The target was a four-helix bundle copper-binding protein from Bacteroidota.

Target sequence: MRNEKLLSTLGNCINHCNYCADACLDEDNVKMMKDCIRTDKVCAEVCSTLNQVLVTGYKNVDGLVKYCIEICNACADECGQHEHQHCQDCAKACRECAKACEAYLA

Starting binder sequence: MSEEKKQIIEEIKRLAREADEKMGKPEMAKAFFEELESLDLDVLEQILKFMRLIQEKNEIIQELAQ

The predicted pose of the binder on its target:
């Protein structure tokens, strides 16, 4: 499958972002997690958009890839501020996704 | 470029600016905007669908947080 490495990494990032957002809703102080939930959901949707476009073989998407890099790093910055394991795991997945997007552009 | 394509591109830009602002990092989508005119209409429609899902989720999250 074309772009298989990036698509796999996008999928992992999507899963971690959606899981982290769900886990944040179960925390005792959910209001403290609002920014993490928002960035998780935005990141998951932008990564999903890029995944759908790439799997169909469309080639002229470098701007979307650059946007995905920015979004993934913003999500990693926000999630990385929180001590919860699901946040730390998500931040790591988002950093790996941003790196995979950078390698795609290289 | 068709008037339909222009309207879709402007809506994508509006929604992405709103998302960037709510994440506290405006201007993340700048490079993305520069390439929108080069995309086929069907790709733009797919992108618009996802941008609208982001808006809907942000509205729900905002209401739940109040």

All structures and binding outcomes described here were predicted by computation, and none came from an assay.

The form of the binder with methionine 28 changed to valine was predicted to grip the target far less tightly than the starting design, which remained the template. From a loop, Met28 had rested against target Tyr67, Glu70 and Ile71. The candidate had no reliable binding pose, perhaps because valine was too short to span that patch.

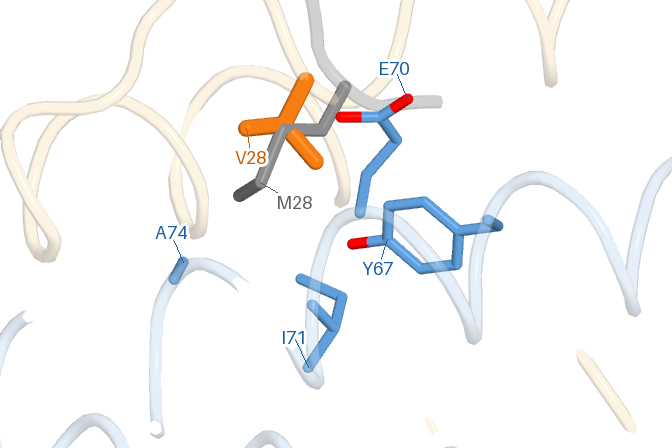
Methionine 28 to valine, with the old side chain gray, the new one orange, and target Tyr67, Glu70, Ile71 and Ala74 blue. In every panel, a dashed line is a polar contact in that particular model; only those that persist from model to model count as bonds in the text.

Where alanine 29, in the same loop, was changed to glycine, predicted affinity climbed sharply. Alanine had touched target Tyr67, whereas glycine made a backbone hydrogen bond to target Glu70, possibly allowed by its greater flexibility. Although binder Gln62 lost its hydrogen bond to target Arg38, this candidate became the template.

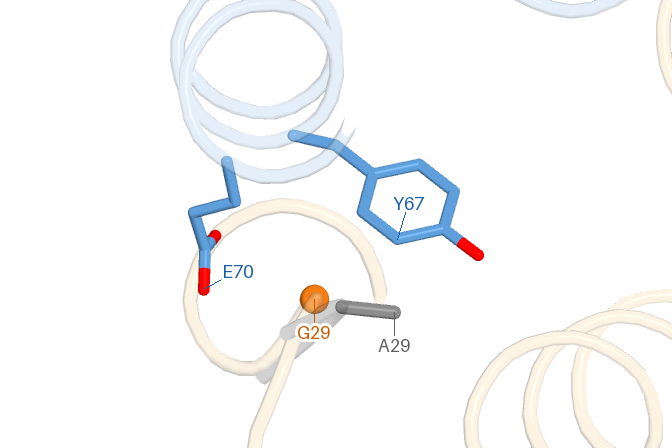
Alanine 29 to glycine, beside target Tyr67 and Glu70.

If glutamine 62 in helix 3 was changed to tyrosine, binding was expected to be much poorer. Gln62 had only grazed target Lys34, so its contacts did not explain why this candidate lacked a dependable pose.

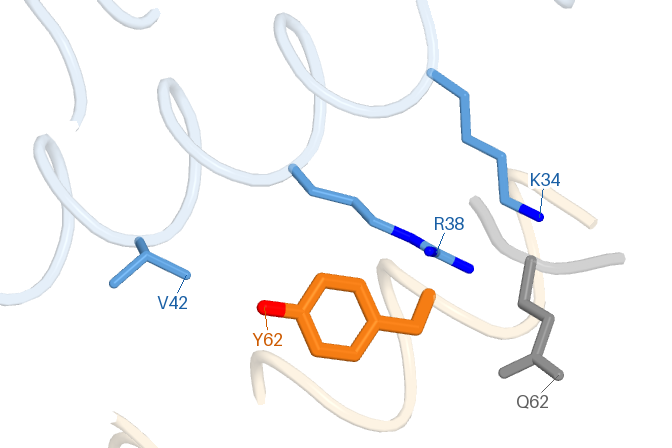
Glutamine 62 to tyrosine, with target Lys34, Arg38 and Val42.

In the presence of two loop substitutions, leucine 39 to tyrosine and aspartate 40 to leucine, modelled binding appeared greatly diminished. Both original residues had leaned on target Tyr58. No convincing complex emerged, and the loss could not be assigned to either substitution alone.

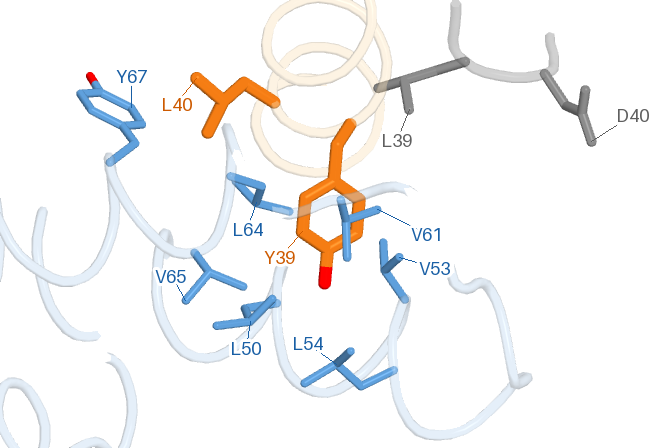
Leucine 39 to tyrosine and aspartate 40 to leucine, laid onto the template's pose near target Val53, Val61 and Leu64.

With glutamate 35 in helix 2 changed to serine, computed binding fell steeply. Glu35 had touched target Val61 and Gly63 and hydrogen-bonded to the backbone of Asp62, Gly63 and Leu64. Serine, probably too short to reach, held no steady contact. Binder Met28 also parted from target Tyr67, and binder Val43 from target Val53.

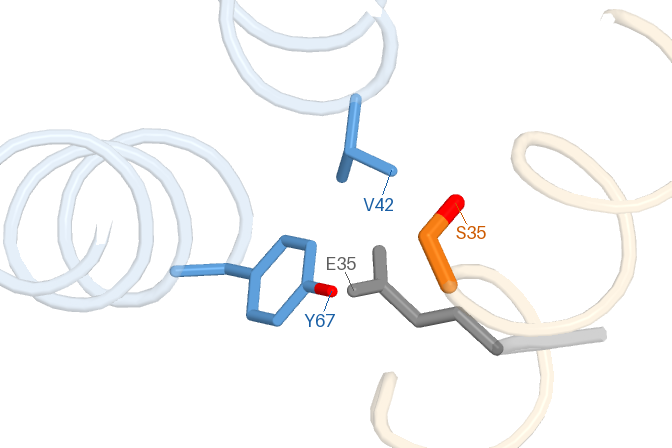
Glutamate 35 to serine, with the template laid onto the new pose and target Val42 and Tyr67 drawn.

The candidate with phenylalanine 32 changed to isoleucine was predicted to hold the target far less tightly. From helix 2, the phenyl ring had lain against target Gly63, Leu64 and Tyr67. Isoleucine gave no reliable pose, suggesting that hydrophobicity without the ring's shape was insufficient.

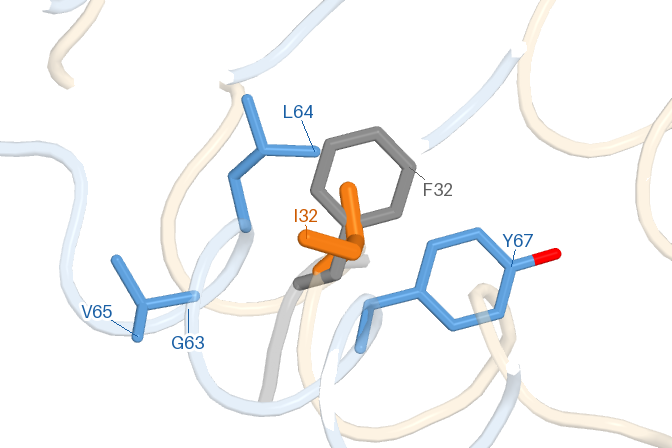
Phenylalanine 32 to isoleucine, laid onto the template's pose beside target Gly63, Leu64 and Tyr67.

Where asparagine 58 in helix 3 was changed to glutamate, predicted affinity climbed markedly. Asparagine had simply rested on target Arg38, but glutamate formed a salt bridge with it, a likely source of the gain. Binder Met23 and Ile61 also gained contact with that arginine, and Ile61 with target Lys34. The template now carried Gly29 and Glu58.

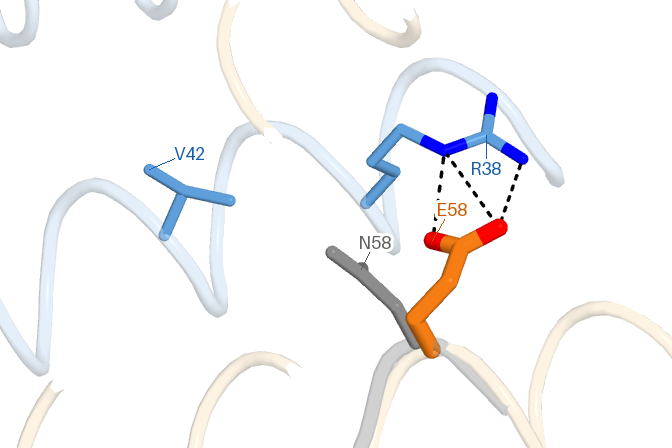
Asparagine 58 to glutamate, with target Arg38 and Val42.

If methionine 28 was changed to tyrosine, binding was expected to be far poorer. Methionine's packing against target Tyr67, Glu70 and Ile71 gave way to an uncertain pose. Since both the smaller valine and the bulkier tyrosine fared badly, the site seemed to prefer a long, slender, flexible side chain.

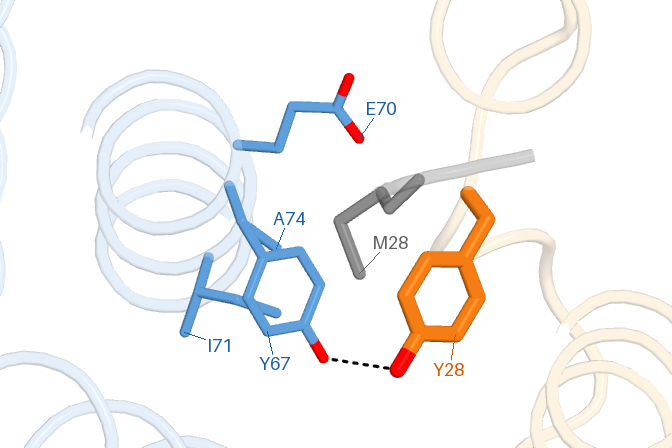
Methionine 28 to tyrosine, with target Tyr67, Glu70, Ile71 and Ala74.

In the presence of the phenylalanine 32 to tryptophan substitution, modelled binding appeared much diminished. Tryptophan met the same target residues, Gly63, Leu64 and Tyr67, but binder Val43 lost touch with target Val53 and Tyr58. The larger ring may have kept its own contacts at the expense of packing elsewhere.

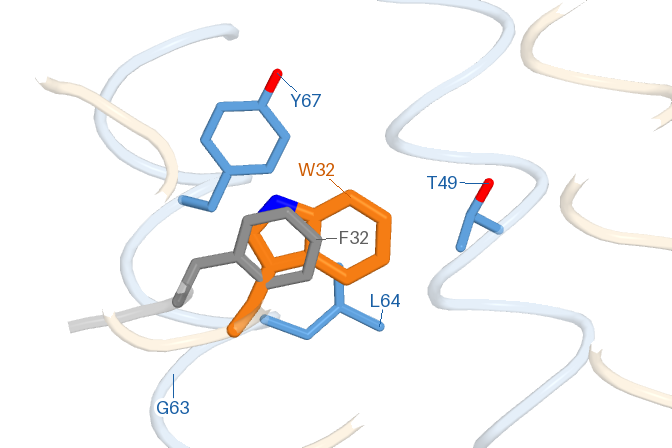
Phenylalanine 32 to tryptophan, with target Thr49, Gly63, Leu64 and Tyr67.

With glutamate 35 changed to serine, this time in the template bearing Glu58, computed binding fell heavily. No dependable pose remained, suggesting that the added salt bridge could not make up for the hydrogen bonds from Glu35 to the target backbone.

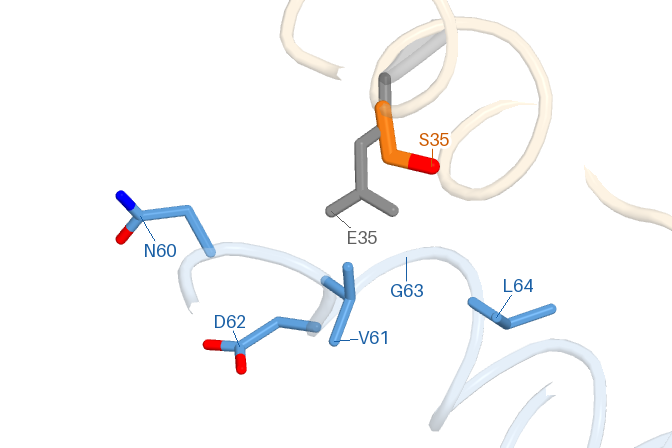
Glutamate 35 to serine, laid onto the template's pose beside target Asn60 through Leu64.

The form combining alanine 31 to leucine with isoleucine 54 to glutamate was predicted to grip far less tightly. Ala31 in helix 2 had only brushed target Gly63 and Lys66, while Ile54 in helix 3 had sat against target Val42 and Glu45. The candidate could not be placed reliably. Repulsion between the new glutamate and target Glu45 was plausible, but neither substitution was tested alone.

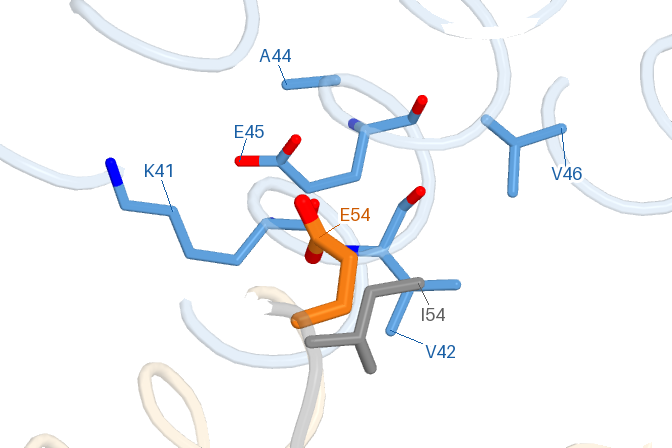
Isoleucine 54 to glutamate, laid onto the template's pose near target Lys41, Val42 and Glu45.

Where isoleucine 54 was changed to histidine, predicted affinity dropped a long way, and no convincing complex formed. A flat, polar ring was probably a poor replacement for the aliphatic surface that isoleucine had offered target Val42 and Glu45.

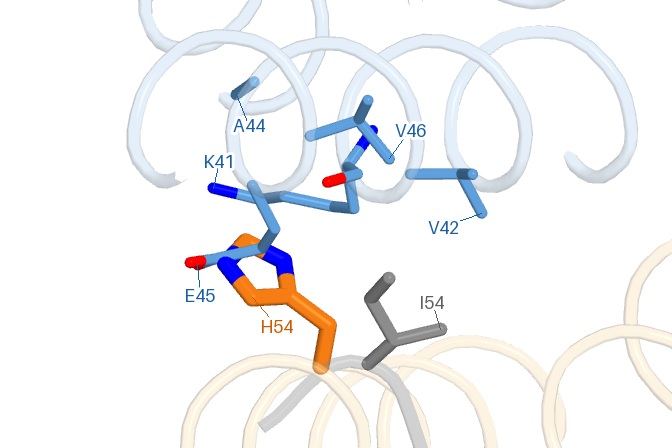
Isoleucine 54 to histidine, laid onto the template's pose near target Val42, Glu45 and Val46.

If phenylalanine 32 was changed to glutamate, binding was expected to be much poorer. The pose became uncertain, plausibly because a charged group had replaced the ring covering target Gly63, Leu64 and Tyr67. Together with isoleucine and tryptophan, this pointed to a need for a nonpolar side chain of closely matched shape.

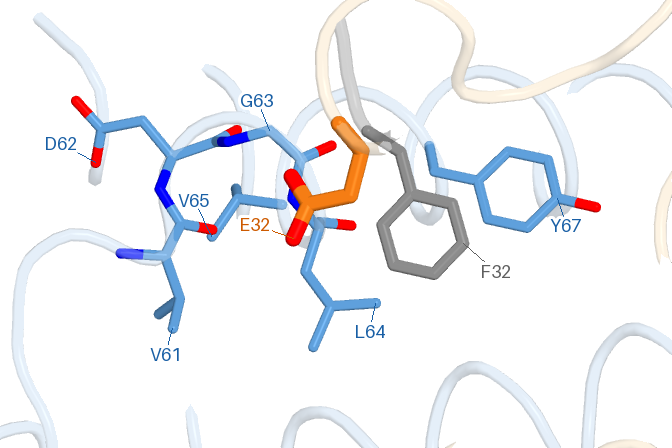
Phenylalanine 32 to glutamate, laid onto the template's pose beside target Asp62, Gly63, Leu64 and Tyr67.

In the presence of methionine 28 to valine and isoleucine 54 to threonine, modelled binding appeared severely diminished. Both substitutions shortened packing side chains, the first facing target Tyr67, Glu70 and Ile71, the second Val42 and Glu45, and no reliable pose was found. Valine alone had been damaging earlier, so threonine's share remained unknown.

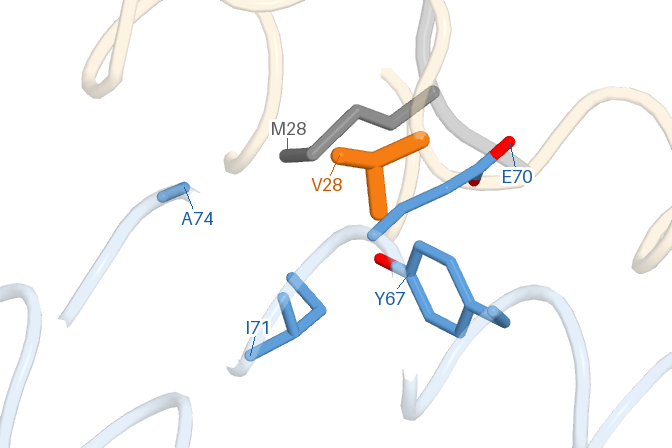
Methionine 28 to valine, laid onto the template's pose with target Tyr67, Glu70 and Ile71.

With phenylalanine 50 changed to methionine and leucine 53 to isoleucine, both in helix 3, computed binding rose. Phe50 had contacted target Ser48, Thr49 and Gln52, whereas Met50 lay against Glu45, Val46 and Thr49. Binder position 53 touched target Glu45 before and after, and binder Ile47 lost contact with target Thr49. Flexible methionine may have fitted the target helix better, although its effect was not isolated. Both substitutions entered the template.

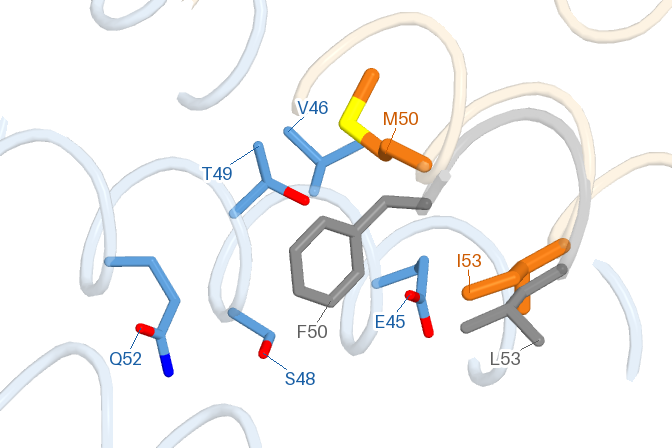
Phenylalanine 50 to methionine and leucine 53 to isoleucine, with target Glu45, Val46, Ser48, Thr49 and Gln52.

The candidate combining methionine 50 to phenylalanine with glutamate 58 to leucine was predicted to grip much less tightly. Phe50 kept target Thr49 but exchanged Glu45 and Val46 for Gln52. Leu58 touched target Arg38 and Val42 but could form no salt bridge. Binder Met23, Lys57 and Ile61 also lost their packing against target Arg38, Lys41 and Lys34, respectively. The earlier gain with Glu58 suggested that losing its charge mattered, though either substitution could have contributed.

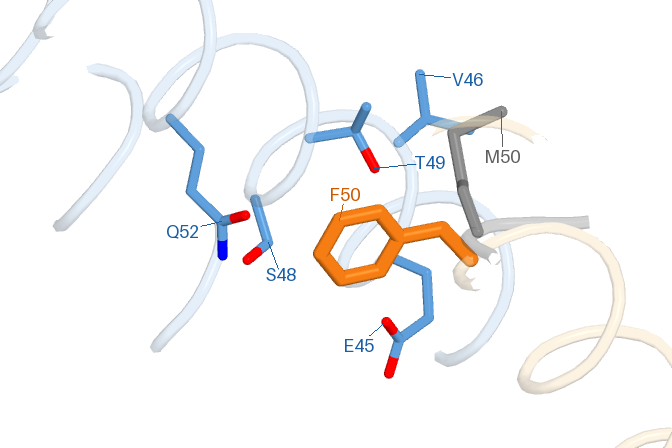
Methionine 50 to phenylalanine, with target Glu45, Val46, Thr49 and Gln52.

Where alanine 16 in helix 1 was changed to tryptophan, predicted affinity declined. Alanine had scarcely reached target Tyr67, while tryptophan pressed against it and made a hydrogen bond. However, binder Asp20 lost its packing on that tyrosine, Lys25 its salt bridge to target Asp77, and Gly29 its hydrogen bond to target Glu70. The bulky ring apparently cost more than it supplied, and the template was kept.

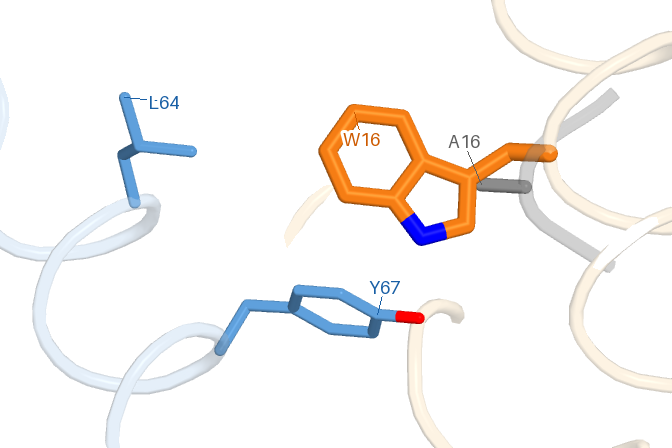
Alanine 16 to tryptophan, with target Leu64 and Tyr67.

The best design in the series carried alanine 29 to glycine, phenylalanine 50 to methionine, leucine 53 to isoleucine and asparagine 58 to glutamate. It was predicted to bind far better than the starting design, through a confidently modelled interface.

Final binder sequence: MSEEKKQIIEEIKRLAREADEKMGKPEMGKAFFEELESLDLDVLEQILKMMRIIQEKEEIIQELAQ

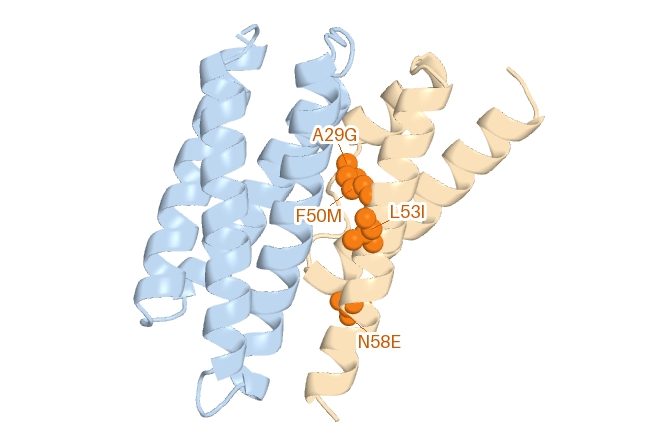
The final complex, with the target pale blue, the binder pale orange and side chains that differ from the start as orange spheres.

Around target Gly63 to Ile71, the predictions favored a binder with slender methionine at 28, glycine at 29 for a backbone hydrogen bond, phenylalanine at 32, and glutamate at 35 to reach the target backbone. Along target Arg38 to Thr49, they favored glutamate at 58 to pair with the arginine, aliphatic isoleucine at 54, and methionine at 50 together with isoleucine at 53.

The predictions argued against shortening the side chains at binder positions 28 and 35, placing larger rings at 16, 28, 32 or 62, removing the ring at 32, introducing polarity at 54, or pairing tyrosine at 39 with leucine at 40. Overall, they favored closely fitted shapes and well-placed polar partners over added bulk.